# Fitting a minibinder to a CobW C-terminal domain

How can a small helical protein cover a surface where oily side chains lie among charged ones? Burying hydrocarbon is favorable, but polar groups stripped of water need new partners. This site, on a CobW C-terminal domain-containing protein from Hyphomicrobiales, poses that problem across helices, strands and loops.

Target sequence: MFVALTHFLEEAHDHEHDDHLTSFSLVERDPLDPEKFFPWLQMIIHAFGLDILRLKGIISFSGDDDRFVVQGVHMLLEGDHQRRWKDAEERVTRLVFIGRDLPKDVITDGFLKCRALSQASE

Starting minibinder, 67 residues: MTLVEKLRERIAEDAEDDDDALFLFIAFVNEEGLTRDQVYEVHAKVIPPESPFSAAALRLALSALDQ

The two are predicted to dock like this:
């Protein structure tokens, strides 16, 4: 079932208390480790899911030649492989959050720890 | 490449529906650090005015720039 962004925003506006709505994006060119990424994303959704109105991302996973799409509305999270990265295409992870008073530093720090090689290089 | 051309190319590559296109517009504004004038221009040129999402996407993007 499609849940439109405008329907969600209209309901928040009708409750007249969401004047701190913001968005930010995370960009990373190093491939991520799915074994780090999914537990982290689940933790973020569990901790802040009532304040996350929408998230969407295209993820470059290490060892995976497919673009992986994630989408979320509050506590509901979906993900699946989309299409193969093209040979000339730069593989870049982009993850965008729209929500209320999100802790950007906490989210960013955890996201960076999901890089596939970040711990191995030490 | 102009800002309008960049966003159209990203939508063509990444959007599966109109909701994705509006999400990508909001992300683009934040990622590229658009000025308020640039947000109005890109919105007008990329987002159809008849879209039910148009006003909400513009309002969200402009509100984020006031931070």
């Amino acid at each position: 079932m499609f849940v439109a962004l405008t329907h969600f925003l209209e309901e928040a506006h009708d409750h007249e208390h969401d004047d701190h709505l913001t968005s930010f994006s995370l960009v990373e060119r190093d491939p991520l480790d799915p074994e780090k990424f999914f537990p982290w994303l689940q933790m973020i959704i569990h901790a802040f899911g009532l304040d996350i109105l929408r998230l969407k991302g295209i993820i470059s996973f290490s060892g995976d030649d497919d673009r992986f799409v994630v989408q979320g509305v509050h506590m509901l999270l979906e993900g699946d492989h989309q299409r193969r990265w093209k040979d000339a295409e730069e593989r870049v992870t982009r993850l965008v959050f729209i929500g209320r008073d999100l802790p950007k530093d906490v989210i960013t720090d955890g996201f960076l720890k999901c890089r596939a090689l970040s711990q191995a290089s030490e | 490449m102009t800002l309008v051309e960049k966003l159209r190319e990203r939508i063509a590559e990444d959007a599966e529906d109109d909701d994705d296109a509006l999400f990508l517009f909001i992300a683009f504004v934040n990622e590229e650090g658009l000025t308020r004038d640039q947000v109005y221009e890109v919105h007008a040129k990329v987002i159809p005015p008849e879209s039910p999402f148009s006003a909400a996407a513009l309002r969200l993007a402009l509100s984020a720039l006031d931070q």

All structures and outcomes here are computed rather than measured, so every verdict on binding is a prediction from a modelled interface. Each candidate is made from, and compared with, the current lead, initially the starting design.

## Candidate 1

What follows from asparagine in place of Asp19 and lysine in place of Phe23, both in the binder's second helix?

Result: The candidate ranks far lower. In the current lead, Asp19 forms a salt bridge with target Arg54 and a hydrogen bond to the Leu5 backbone, while Phe23 rests against target Arg54, Leu55, Lys56 and Val96. The variant cannot be placed reliably. Losing the charge, the ring or both could be responsible.

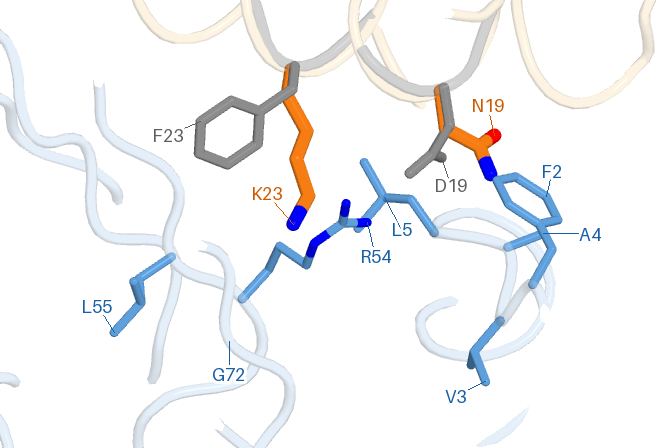
Asn19 and Lys23 (orange) replace Asp19 and Phe23 (gray), overlaid on the earlier pose near target Leu5, Arg54 and Leu55 (blue). The close-ups each come from a single predicted structure, whose polar contacts are dashed; a bond that most other predictions lack is treated as absent in the text.

## Candidate 2

Farther along that helix, how does histidine in place of Asn30 fare?

Result: It is predicted to be harmless but no improvement, and is not kept. Asn30 only grazes target Phe24, whereas histidine hydrogen-bonds to the side chain and backbone of target Ser25. Those bonds may merely repay the cost of displacing water.

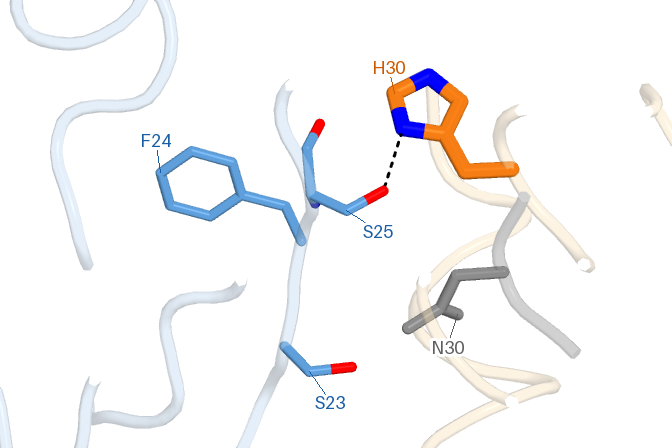
Histidine in place of Asn30, beside target Ser23, Phe24 and Ser25.

## Candidate 3

What about tyrosine in place of Asn30?

Result: The ranking is about the same, so asparagine stays. Tyrosine leans on target Ser25, and binder Ser63 and Gln67 gain hydrogen bonds to target Ser23 and Lys104, respectively. Position 30 appears to accept a ring without rewarding it.

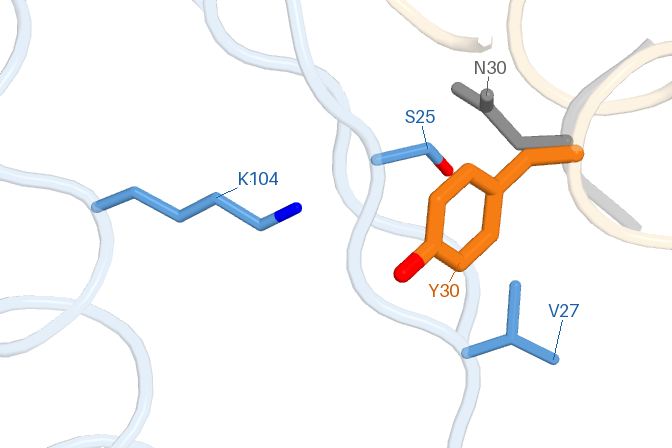
Tyrosine in place of Asn30 near target Ser25, Val27 and Lys104, with the old binder overlaid on the new pose.

## Candidate 4

What does tyrosine in place of Asp19 do?

Result: This candidate ranks lower and is set aside. No dependable bound arrangement emerges. A neutral ring cannot reproduce aspartate's salt bridge with target Arg54, and its bulk may also fit poorly.

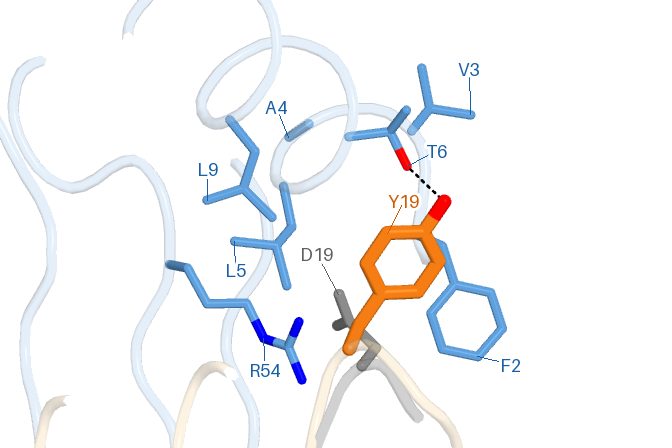
Tyrosine in place of Asp19, near target Leu5, Leu9 and Arg54.

## Candidate 5

How does the binder respond to lysine in place of Arg10, in helix 1, together with glycine in place of Leu60, in helix 4?

Result: The pair ranks about level with the current lead and is not adopted. Lysine, like arginine, puts a positive charge near target Arg94. Glycine gives up leucine's packing against target Leu21 and Ile98, but its backbone hydrogen-bonds to target Thr22. The binder also shifts, moving its Phe53 from target Thr6 to target Leu53 and Arg54, which may offset the lost packing.

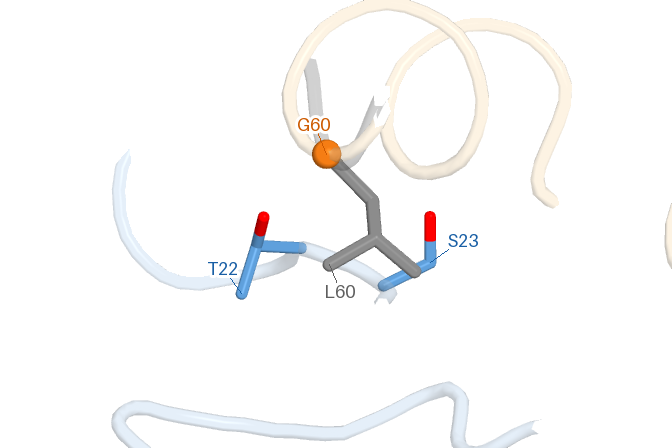
Glycine in place of Leu60 near target Thr22 and Ser23, with the old binder overlaid on the new pose.

## Candidate 6

Also in helix 4, what comes of leucine in place of Ala56?

Result: The mutation is predicted to be helpful, and this candidate becomes the current lead. Alanine scarcely reaches Leu9 on a target helix, while leucine packs against it. The longer side chain probably buries more oily surface.

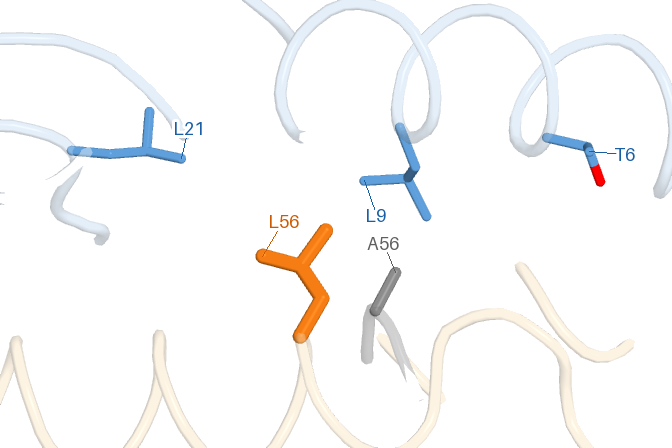
Leucine in place of Ala56, with target Thr6, Leu9 and Leu21.

## Candidate 7

Back in helix 2, what happens with glutamate in place of Asp19 and histidine in place of Asn30?

Result: The candidate ranks far higher, and both mutations are carried forward. In the model of the Leu56 design, Asp19 only brushes target Met1 and Lys56. Glutamate, one carbon longer, forms salt bridges with target Arg54 and Lys56 and lies against Leu5 and Phe8. His30 keeps asparagine's hydrogen bond to target Ser25 and adds one to its backbone. This comparison alone cannot divide the credit.

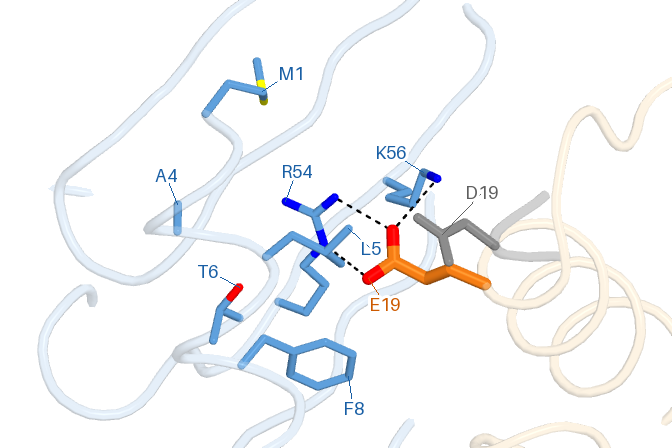
Glutamate in place of Asp19, among target Leu5, Phe8, Arg54 and Lys56.

## Candidate 8

With His30 retained, what is the effect of aspartate in place of Glu19?

Result: It ranks far lower, so glutamate stays. Aspartate still touches target Leu5 but loses Phe8 and the salt bridges to Arg54 and Lys56. Since the charge is unchanged, reach is the likely difference, and Glu19 probably supplies most of the previous gain.

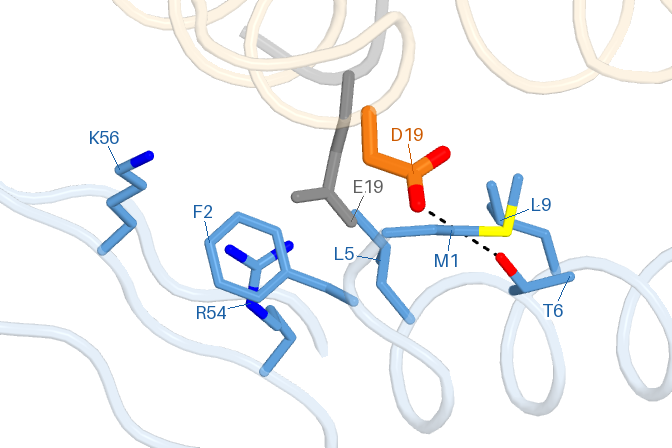
Aspartate in place of Glu19, near target Leu5, Arg54 and Lys56.

## Candidate 9

Where does tryptophan in place of Glu19 rank?

Result: It ranks lower and is not kept. The ring lies against target Leu5, Arg54 and Ile98 but cannot form glutamate's salt bridges. The drop is smaller than with aspartate, suggesting that packing makes up part of the loss.

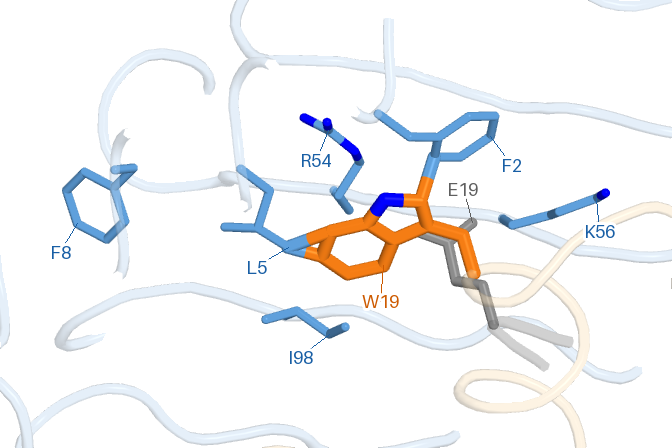
Tryptophan in place of Glu19, among target Leu5, Arg54, Lys56 and Ile98.

## Candidate 10

And tyrosine in place of Glu19?

Result: This mutation is predicted to be very harmful, and Glu19 remains. Tyrosine removes the charge that pairs with target Arg54 and Lys56. With no trustworthy placement of the binder, contacts cannot explain why it fares worse than tryptophan.

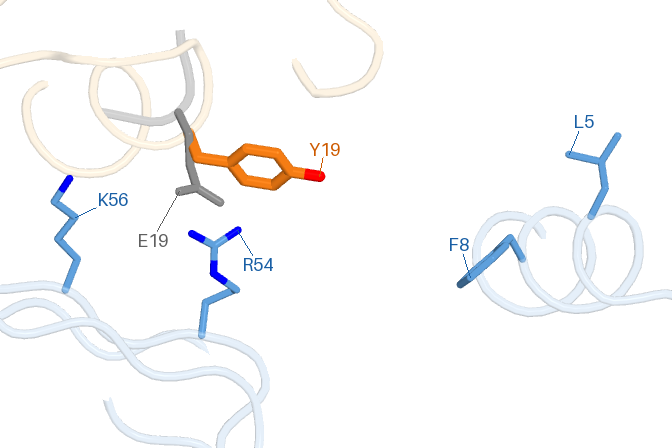
Tyrosine in place of Glu19, with target Leu5, Phe8, Arg54 and Lys56.

## Candidate 11

In helix 1, how does aspartate in place of Glu13 compare?

Result: The ranking hardly moves, and the current lead stands. Glu13 forms salt bridges with target Arg83 and Lys86, which aspartate barely reaches. These bridges may be worth little, or new packing between binder Asp14 and target Ile58 may compensate.

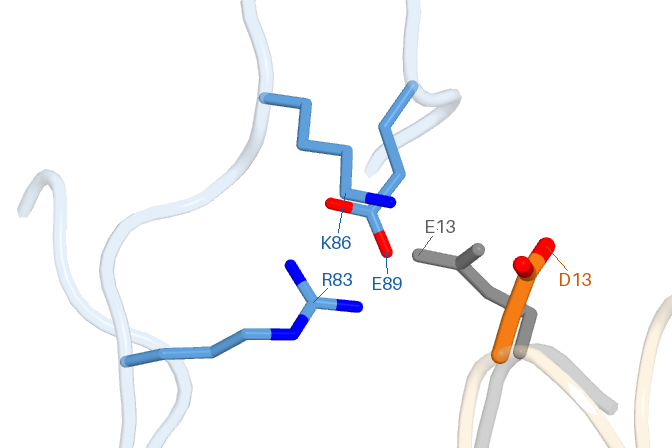
Aspartate in place of Glu13, near target Arg83, Lys86 and Glu89.

## Candidate 12

What does tyrosine in place of Leu60 do in helix 4?

Result: The candidate ranks far lower, so leucine stays. Leucine nestles against target Leu21, Thr22, Ser23 and Ile98, of which tyrosine keeps Leu21 and Ile98. Binder Ile26 also loses its packing against target Ser23 and Val96. Given that glycine is tolerated in candidate 5, albeit alongside another mutation, excess bulk seems the likelier problem than the absence of leucine.

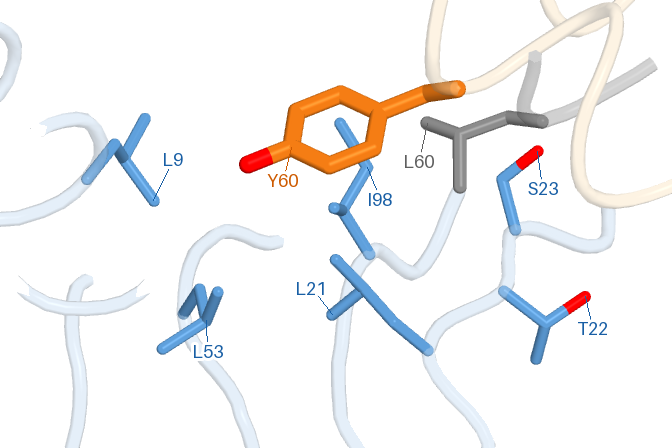
Tyrosine in place of Leu60, among target Leu21, Thr22, Ser23 and Ile98.

## Candidate 13

In the loop after helix 1, what follows from tyrosine in place of Glu16?

Result: It is predicted to be harmless, without benefit, and is not adopted. Either side chain only skims target Gln82, so the chemistry here probably matters little.

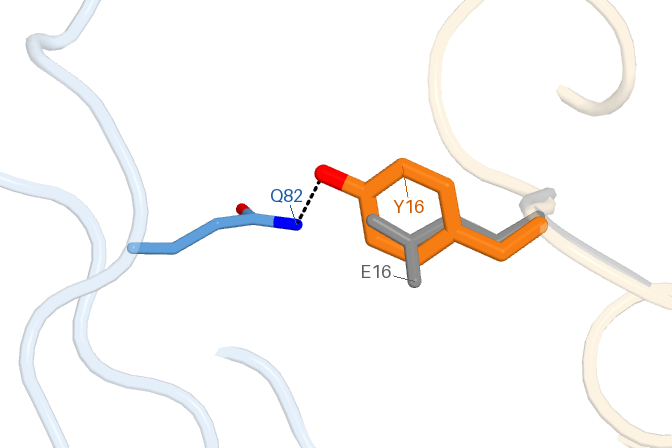
Tyrosine in place of Glu16, beside target Gln82.

## Candidate 14

How does arginine in place of Phe53, in helix 4, fare?

Result: It ranks far lower, leaving the current lead unchanged. Phenylalanine sits against target Phe8 and Leu9, whereas arginine hardly meets Phe8. Binder Glu19 also loses packing against target Leu5, Phe8 and Lys56. A charged group seems a poor cover for this oily helix face.

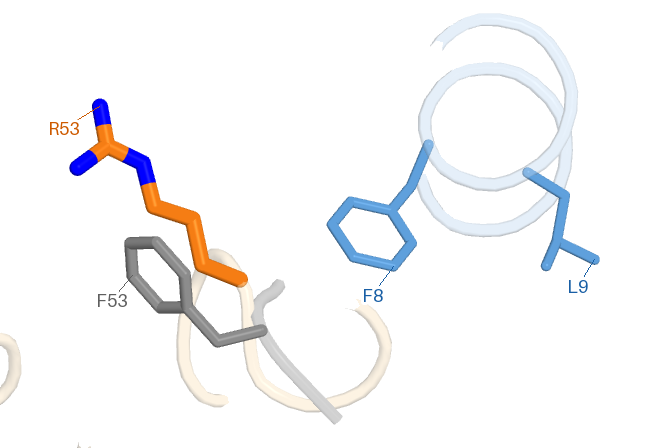
Arginine in place of Phe53, near target Phe8 and Leu9.

## Candidate 15

What happens when helix 2 takes leucine in place of Ala27 and lysine in place of His30?

Result: Together they are predicted to be harmful, and neither is kept. Leucine packs against target Arg94 and Val96, which alanine only grazes. Lysine touches target Ser25 without histidine's hydrogen bonds, and binder Glu19 and Phe23 both lose some packing. Those losses may outweigh the gain, but neither mutation can be blamed individually.

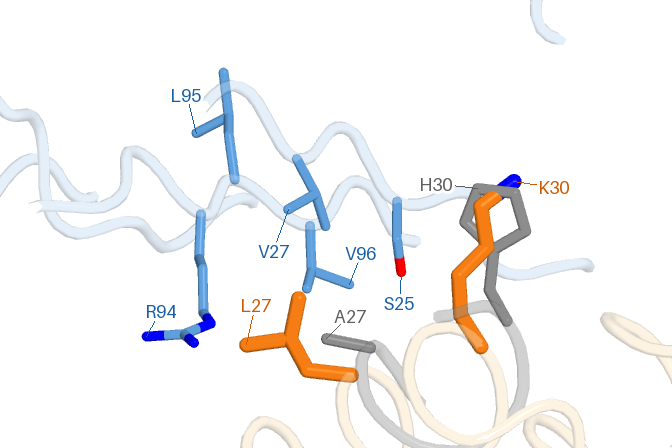
Leucine and lysine in place of Ala27 and His30, near target Ser25, Arg94 and Val96.

## Candidate 16

Near the end of helix 4, what comes of glutamine in place of Ala64?

Result: The candidate ranks higher and becomes the current lead. Alanine makes only glancing contact with target Ser23. Glutamine extends along target Phe24 and hydrogen-bonds to the side chain and backbone of Ser25, which also gains a bond from the backbone of binder Ile26. A long side chain ending in an amide plausibly suits this strand's available polar groups.

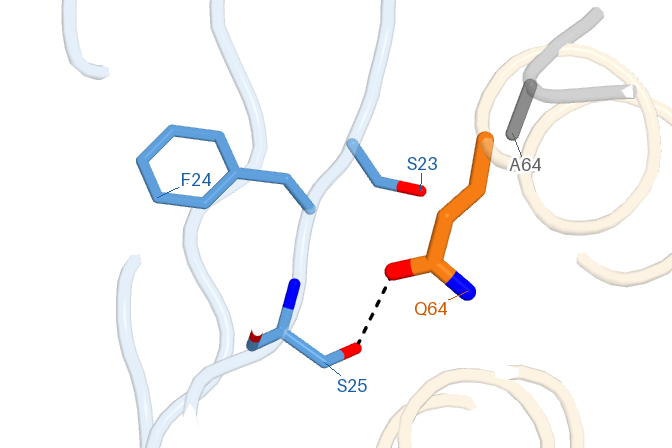
Glutamine in place of Ala64, beside target Ser23, Phe24 and Ser25.

## What this target wants from a binder

Candidate 16 is the best overall and ranks far higher than the start, carrying Glu19, His30, Leu56 and Gln64.

Final sequence: MTLVEKLRERIAEDAEDDEDALFLFIAFVHEEGLTRDQVYEVHAKVIPPESPFSALALRLALSQLDQ

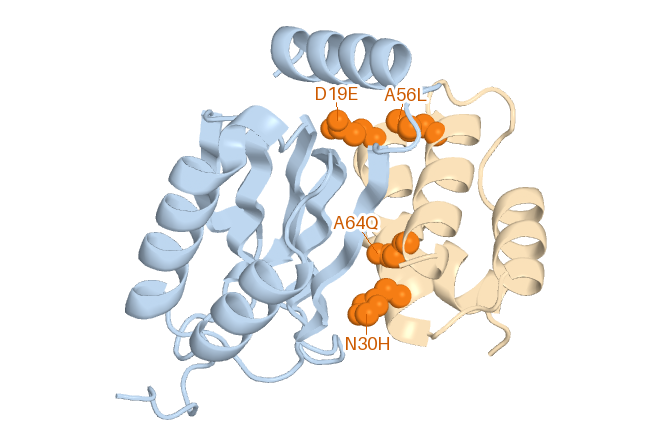
The final complex, with the target pale blue, the binder pale orange and side chains that differ from the start as orange spheres.

The predictions favor glutamate at binder position 19, apparently because it has both the charge and the length to engage target Arg54 and Lys56. They favor hydrophobic side chains facing the target helix that bears Phe8, Leu9 and Ala12, namely phenylalanine at 53 and leucine at 56. At 64, they favor glutamine, which hydrogen-bonds to target Ser25.

Binder Phe23 and Leu60 cover the target's strands around Ile98 in the final model, although Phe23 is never changed alone. Binder positions 13, 16 and 30 tolerate the single mutations tried.

The predictions disfavor a shorter acid or an aromatic ring at 19, arginine at 53 and tyrosine at 60, as well as Asn19 paired with Lys23 and Leu27 paired with Lys30. Across the series, an added contact does not ensure a higher rank: what they appear to favor is a side chain whose length and chemistry both match the surface it faces.